# Recognizing a mixed surface on a KNR4-like protein

A patch of exposed leucines and phenylalanines, set among amides, backbone groups and charges, poses a double problem. A binder must cover the nonpolar side chains while finding partners for the polar groups it takes away from water. Here the patch belongs to a bacterial KNR4-like cell wall assembly/cell proliferation coordinating protein, and the binder is a nanobody. All structures and effects on binding are computational predictions, with none measured.

Target sequence: MKIKEFINFLENKMKTKPNLFLFRDNEPKATIEDVNNIEKILLGKLPESFIEFQIKFGGGTFGFAEIFSVCENSDFYVLNNENVLEKDFFPVSDDQCGGVYCFKKNNEKFEDKIYYLDLSNLEVIVEETEFNFIQMFMKLAFNK

Starting nanobody: EVQLVESGGGLVQAGGSLRLSCVASGITSKRWIMAWYRQPPGNERDWVATINNRRTKYADSVKGRFTVSRDNAKNTLYLQMNSLEPEDTATYYCWDEFNEIWGQGTLVTVSS

Backbone model:
């Protein structure tokens, strides 16, 4: 699914299943400046699909998922103190069970490929998934 | 298979209180959204309250009087209803958004 199709799908889902989105009030949408600031801090470009998602919707709660925000004024801001990261990983969604779904940086670019970091044990375990951002989102937010 | 069983309904006088329970059997998702709805006699099912892992929301008609909570260890959703009014008379249903299932309902009757 391409990002434009996904945006249309998500907007329609918000109309047809509003109970999945009850907790989205007051979530800020990202500006280009918000994205540029995060990319500068992390020395890496974010995937285009994720950028378009953040500009259109921001982060926060979507169905059963929580998506980190690039907006400093969001409660879901990715660089809050509580979101201490492994180097070269950008957190996308916290599973609330000791793990986090991330993009991985390679050559100053975060690729559109999801890695799962298990932080529940003493050693961080990194698992490459078969998903990109949209695929992960559909699984987590809508049990797809 | 997940099933929802409501209990705690009954007859109560206006100004009284009741606590409803909804026990979920089976394995539920780590991420969940659950809700209470009510259906007054002869009317449509109306939303009452929704809860997820972090937050609650209430219909305006019940704010300040009703409280939703969940005991995760018992997989039980609660609805504490205070300052009951005759207009609160309804069959109350539990809803699990993840599994898309309803409970059977429990009848609450508030007499004047």
């Amino acid at each position: 699914m391409k990002i434009k199709e996904f945006i249309n799908f998500l907007e329609n889902k918000m109309k047809t299943k509003p109970n999945l989105f009850l907790f989205r009030d007051n979530e800020p949408k990202a500006t280009i400046e918000d994205v540029n600031n995060i990319e500068k801090i992390l020395l890496g470009k974010l995937p285009e699909s994720f950028i378009e998602f953040q500009i259109k919707f921001g982060g926060g709660t979507f169905g059963f998922a929580e998506i980190f925000s690039v907006c400093e004024n969001s409660d879901f801001y990715v660089l809050n103190n509580e979101n201490v990261l492994e180097k070269d990983f950008f957190p996308v969604s916290d599973d609330q069970c000791g793990g986090v779904y991330c993009f991985k940086k390679n050559n100053e670019k975060f690729e559109d490929k999801i890695y799962y970091l298990d932080l529940s044990n003493l050693e961080v375990i990194v698992e490459e998934t078969e998903f990109n951002f949209i695929q992960m989102f559909m699984k987590l937010a809508f049990n797809k | 298979e997940v099933q929802l069983v409501e209990s705690g309904g009954g007859l109560v006088q206006a100004g009284g209180s009741l606590r409803l329970s909804c026990v979920a059997s089976g394995i539920t998702s780590k991420r969940w959204i659950m809700a209470w709805y009510r259906q007054p006699p002869g009317n449509e099912r109306d939303w009452v309250a929704t809860i997820n892992n972090r937050r609650t929301k209430y219909a305006d008609s019940v704010k300040g009087r009703f409280t939703v909570s969940r005991d995760n260890a018992k997989n039980t959703l609660y609805l504490q209803m205070n300052s009951l009014e005759p207009e609160d008379t309804a069959t109350y249903y539990c809803w699990d958004e993840f599994n898309e299932i309803w409970g059977q309902g429990t009848l609450v009757t508030v007499s004047s």

Residues are numbered sequentially along each chain, without an antibody numbering scheme. Substitutions are always in the binder, and each step is compared with the parent, the best design so far.

## CDR2 and its neighbours around the target's F23

Step 1 is K30R+T50Y. In the parent, K30 of CDR1 rests against the target's C97, and T50 of CDR2 against its L22 and F23. What the pair does, in the prediction, is leave binding about as it was, so the parent stays. R30 still meets C97. Y50 hydrogen-bonds to the target's N19 and lies against N19 and L22, but it leaves F23, and the binder's K57 loses L22. The new contacts may simply offset the lost ones.

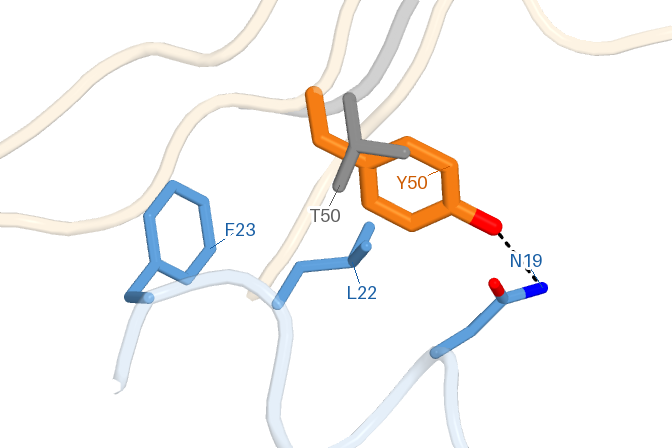
T50Y beside the target's N19, L22 and F23, with the old side chain gray, the new one orange and target residues blue. Here and below, any dashes link polar atoms that lie close in one sampled model; the discussion ignores those that don't recur across predictions.

Step 2, N52V+R54H, changes an asparagine lying against the target's F23 and an arginine salt-bridged to its E66. Bearing these substitutions, the binder is predicted to bind far less strongly, and no reliable pose emerges. Histidine is shorter than arginine and mostly uncharged, while valine is branched and nonpolar, so either could be responsible.

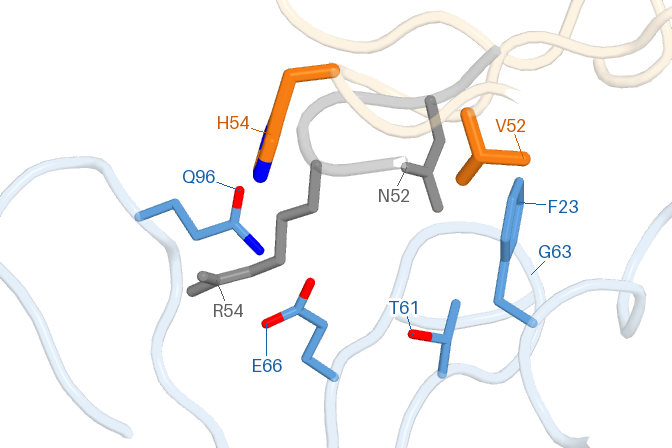
N52V+R54H near the target's F23, G63 and E66.

Step 3, N52Y, changes that same neighbour of F23 on its own. Under N52Y, predicted affinity moves sharply downward, again without a dependable pose. The position may need asparagine's compact, polar shape, which neither tyrosine nor valine supplies.

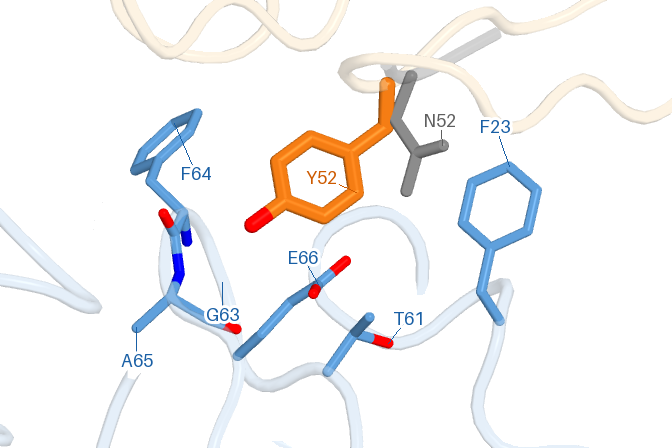
N52Y with the target's F23, T61 and G63 to E66.

## Along the target's L20, F23 and F64

Step 4 is E97F in CDR3, where the glutamate lies against the target's L20 and F64. Given E97F, the model would expect greatly diminished binding, and it cannot place the binder with confidence. Nonpolar neighbours might seem to invite a ring, but glutamate may suit an edge position, offering them its methylenes while its charge stays in water.

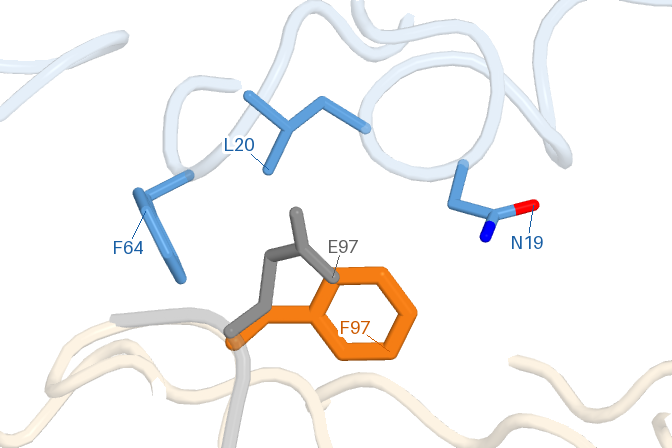
E97F near the target's N19, L20 and F64.

Step 5 is R31N+N52V. R31 of CDR1 hydrogen-bonds to the backbone of the target's F64 and D94 and touches F64 and D95; N52 meets F23. The predicted outcome is a large loss of binding, with the pose left uncertain. Every variant lacking N52 has fared this way, which casts suspicion on N52V, although the shorter side chain at 31 could contribute.

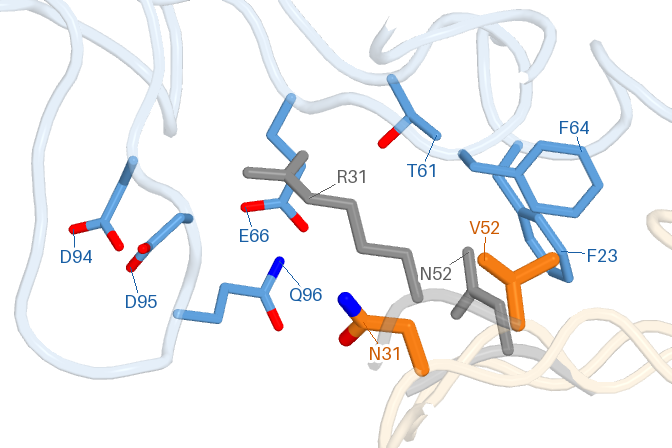
R31N+N52V laid onto the parent's pose, near the target's F23, F64, D94 and D95.

Step 6, T50V+T56L, replaces the threonine against the target's L22 and F23 and another that only grazes F23. With both put into the binder, computed affinity falls. V50 keeps the same partners and L56 remains peripheral, but the binder's K57 loses its contact with F23. The added hydrophobicity seems to cover nothing new, and may disturb the loop.

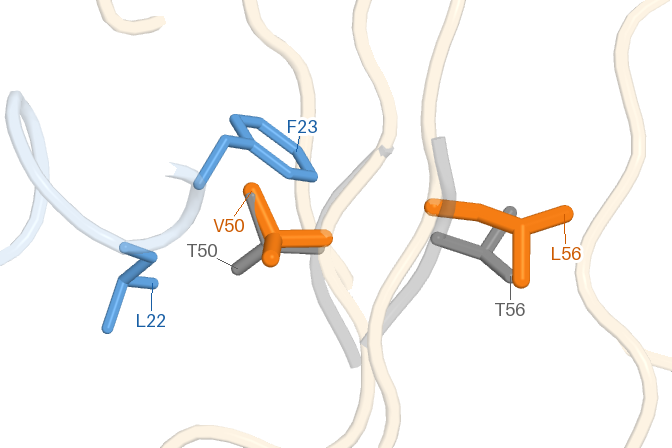
T50V+T56L beside the target's L22 and F23.

Step 7 is K30S+F98K. K30 touches the target's C97, while F98 of CDR3 lies against its F64 and N143. What these substitutions do is leave predicted binding essentially unchanged, and the original parent remains. S30 hardly reaches C97, and K98 retains F64 but not N143. Unless their effects cancel, neither the lysine at 30 nor the ring at 98 appears essential.

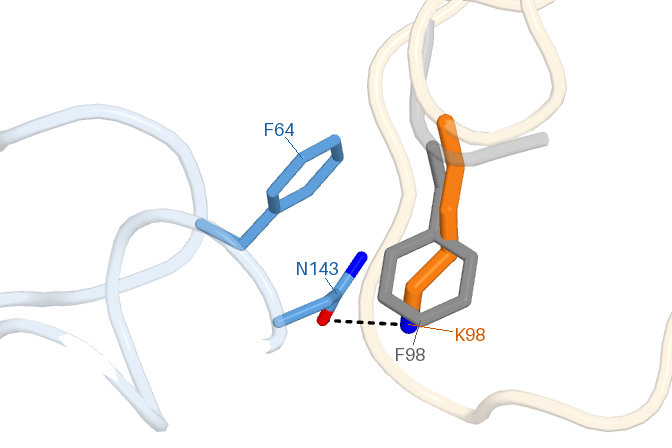
F98K with the target's F64 and N143.

## Positions 33 and 98, either side of the target's F64

Step 8 is I33Y in CDR1, where isoleucine contacts the target's L20, G63 and F64. Bearing I33Y, the binder is predicted to bind more strongly, and this design becomes the parent. The tyrosine lies against L20, F23 and F64 and hydrogen-bonds to the backbone of N19. It plausibly answers both demands of the site, with a ring to cover nonpolar side chains and a hydroxyl to satisfy the backbone beside them.

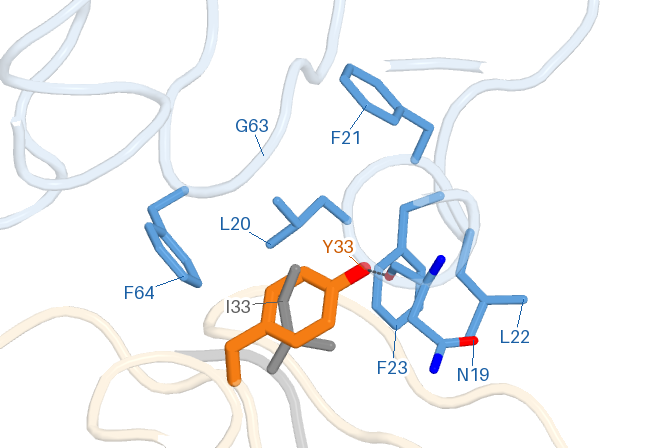
I33Y among the target's N19, L20, F23 and F64.

Step 9, Y33M+F98K, replaces that tyrosine along with the phenylalanine against the target's F64 and N143. Under this pair, modelled affinity moves downward. M33 keeps F23 and F64 but loses L20 and the bond to N19. K98 touches F64 and hydrogen-bonds to N143, and the binder's E100 gains a salt bridge to the target's K17. Since F98K appeared tolerated in step 7, the missing tyrosine is the likelier cause.

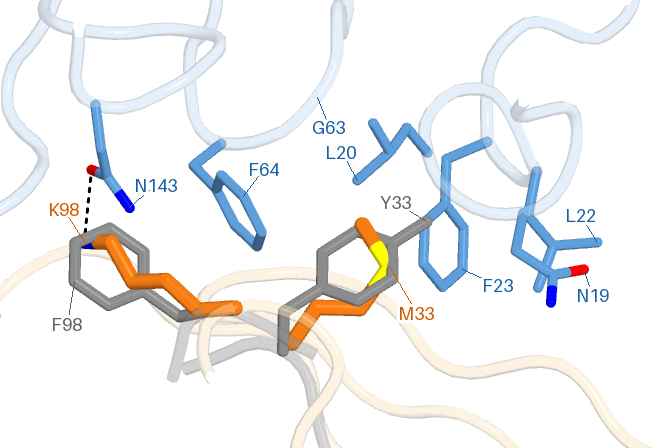
Y33M+F98K with the target's N19, L20, F23, F64 and N143.

Step 10 is F98L, again at the residue meeting the target's F64 and N143. Given F98L, the model would expect diminished binding. Leucine keeps both partners, but the binder's E97 loses F64. A new bond from Y33 to the target's L22 backbone and the E100 salt bridge to K17 do not make up the difference. Leucine may cover F64 less well than a ring while offering N143 no polar side-chain group.

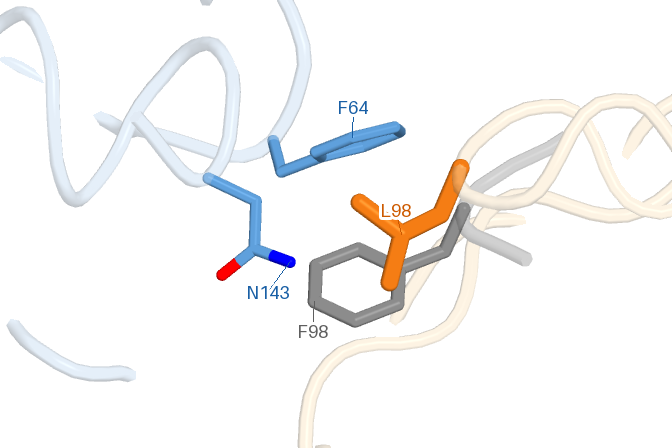
F98L beside the target's F64 and N143.

Step 11, F98R, starts from the same phenylalanine contacts with F64 and N143. The computed outcome is a gain in binding, and R98 joins Y33 in the parent. The arginine stays against F64 and hydrogen-bonds to N143, with both side-chain and backbone bonding. Its flat guanidinium may combine the broad face of phenylalanine with the hydrogen bonding of lysine, a combination the other residues tried here lack.

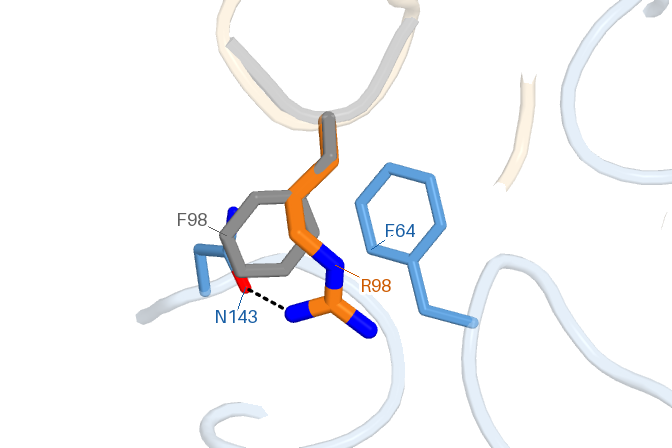
F98R beside the target's F64 and N143.

## CDR1 over the hydrophobic patch

Step 12 is R31I+I51L. In the current parent, R31 hydrogen-bonds to the backbone of the target's F64, and I51 of CDR2 only brushes F23. With this pair in the binder, predicted affinity rises, and both substitutions are carried forward. I31 makes nonpolar contact with F64, while L51 stays marginal. The binder's R54 also gains the target's F76, and R98 settles against N143. Trading a flexible, charged side chain for a compact hydrophobe may help, but the credit cannot be divided between the two changes.

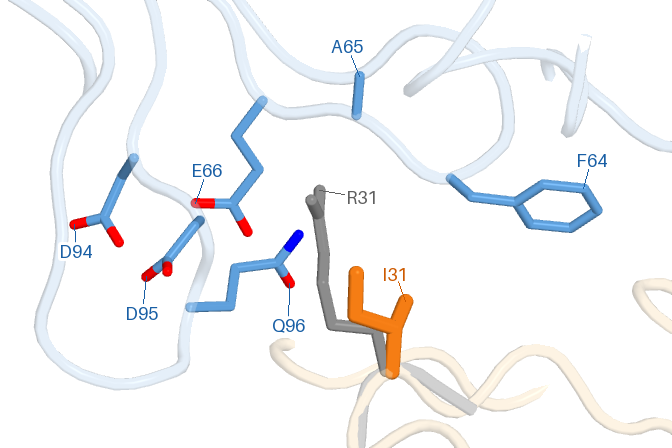
R31I near the target's F64, D94, D95 and Q96.

Step 13 is Y33Q. The tyrosine now hydrogen-bonds to the backbone of the target's N19 and L20 and lies against both, as well as F23, G63 and F64. What Y33Q does is reduce predicted binding. Glutamine keeps the bond to N19 but none of the packing. In CDR2, N53 loses its hydrogen bond to the target's Q96, R54 leaves F76, and R55 moves from D25 to D75 and F76. A polar tip alone seems insufficient.

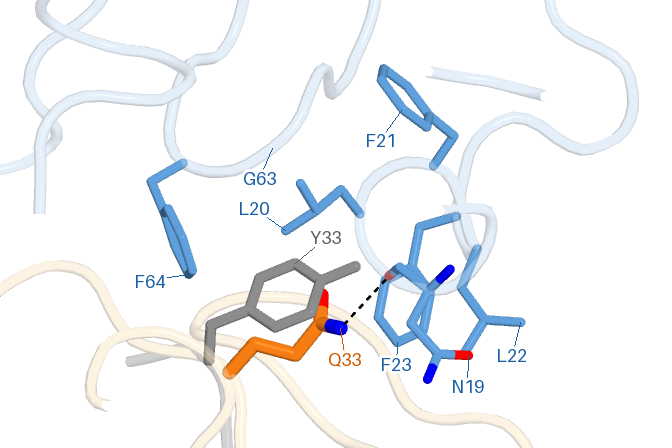
Y33Q among the target's N19, L20, F23 and F64.

Step 14, Y33I, exchanges the same tyrosine, with its backbone bonds and broad packing, for the original residue. Bearing Y33I, the binder is expected to bind less strongly. Isoleucine reaches only G63 and F64. Although I31 gains the target's Q96, the same CDR2 contacts disappear as in step 13. Alongside the methionine and glutamine variants, this suggests that ring and hydroxyl work together, perhaps also steadying the neighbouring loop.

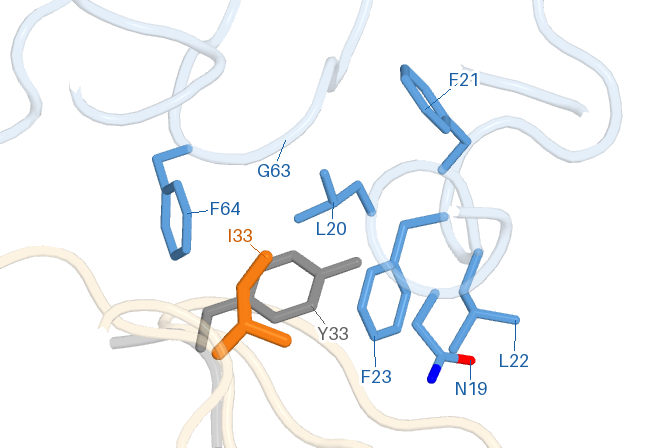
Y33I with the target's N19, L20, F23, G63 and F64.

Step 15, I31A, shortens the side chain resting on the target's F64. Under I31A, computed affinity moves downward. Alanine makes no lasting contact with the target, so the isoleucine's nonpolar bulk probably contributes in its own right.

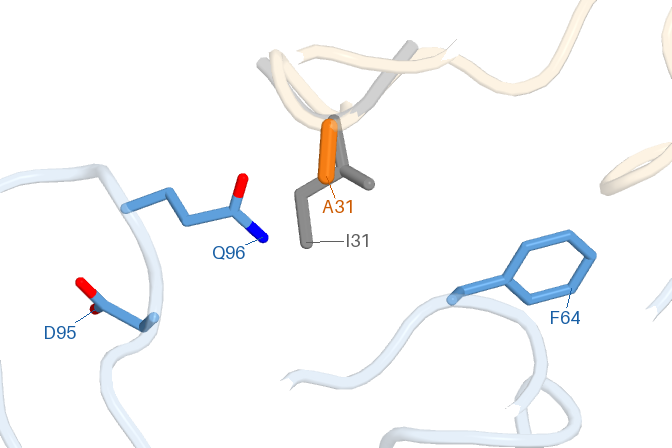
I31A near the target's F64, D95 and Q96.

## Charged side chains at the rim

Step 16 is E97M, at the glutamate against the target's L20 and F64. Given E97M, the model would expect diminished binding. Methionine keeps both partners and adds N19, so the contacts do not explain the loss. Since phenylalanine also fared poorly, the carboxylate itself may matter, perhaps for solvation or for the shape of CDR3.

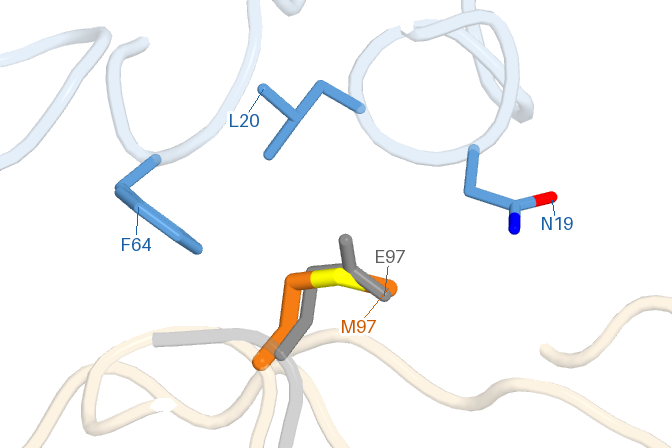
E97M with the target's N19, L20 and F64.

Step 17 is K57G in CDR2. The lysine lies along the target's L22 and F23 and forms a salt bridge with D25. The predicted outcome is a large loss of binding. Glycine scarcely contacts F23, and the binder's R55 also leaves D25, pairing with the target's D75 instead. Lysine probably serves twice, covering hydrophobes with its stem and meeting the acid with its tip; glycine may also loosen the backbone.

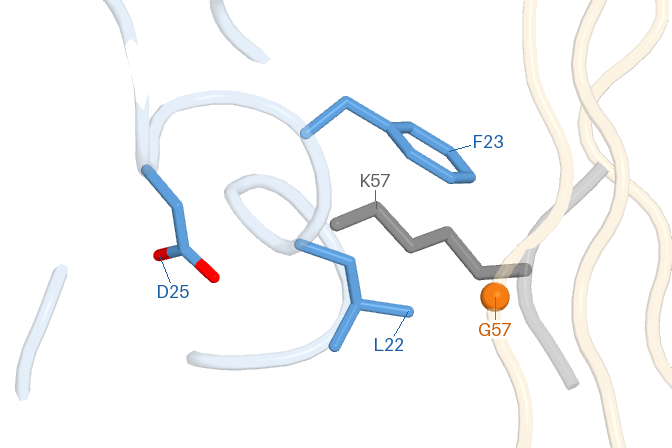
K57G beside the target's L22, F23 and D25.

## The whole interface

The best design is the parent from step 12, carrying R31I+I33Y+I51L+F98R. It is predicted to bind far better than the starting nanobody, with a confidently modelled interface.

Final sequence: EVQLVESGGGLVQAGGSLRLSCVASGITSKIWYMAWYRQPPGNERDWVATLNNRRTKYADSVKGRFTVSRDNAKNTLYLQMNSLEPEDTATYYCWDERNEIWGQGTLVTVSS

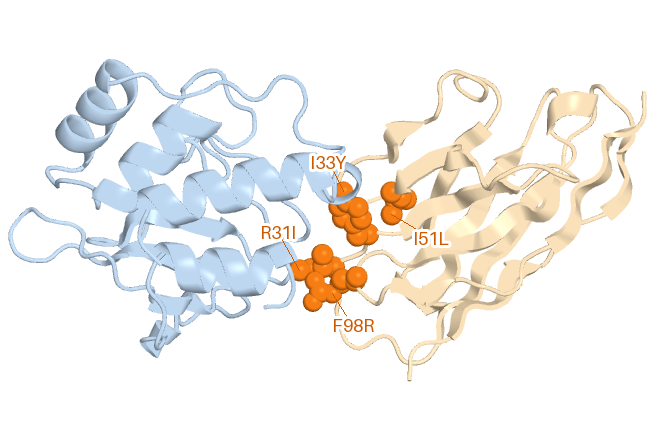
The final complex, with the target pale blue, the binder pale orange and side chains that differ from the start as orange spheres.

The predictions favor side chains that join a packing surface to a polar end. Binder position 33 wants tyrosine, covering the target's L20, F23 and F64 while bonding to the N19 and L20 backbone. Position 98 does best with arginine, between F64 and N143, and position 57 wants its lysine, spanning L22, F23 and D25. A sizeable hydrophobe suits position 31, against F64. The favored design also retains N52 beside F23, E97 beside L20 and F64, and arginines at 54 and 55 facing the target's E66 and D25, though those arginines are never tested singly. Position 30 appears permissive.

The predictions disfavor trimming 31 or 57, replacing the tyrosine at 33 with a purely aliphatic or polar residue, and putting leucine at 98. They also argue against hydrophobic or aromatic replacements at 52 and 97, however inviting the neighbouring target residues look.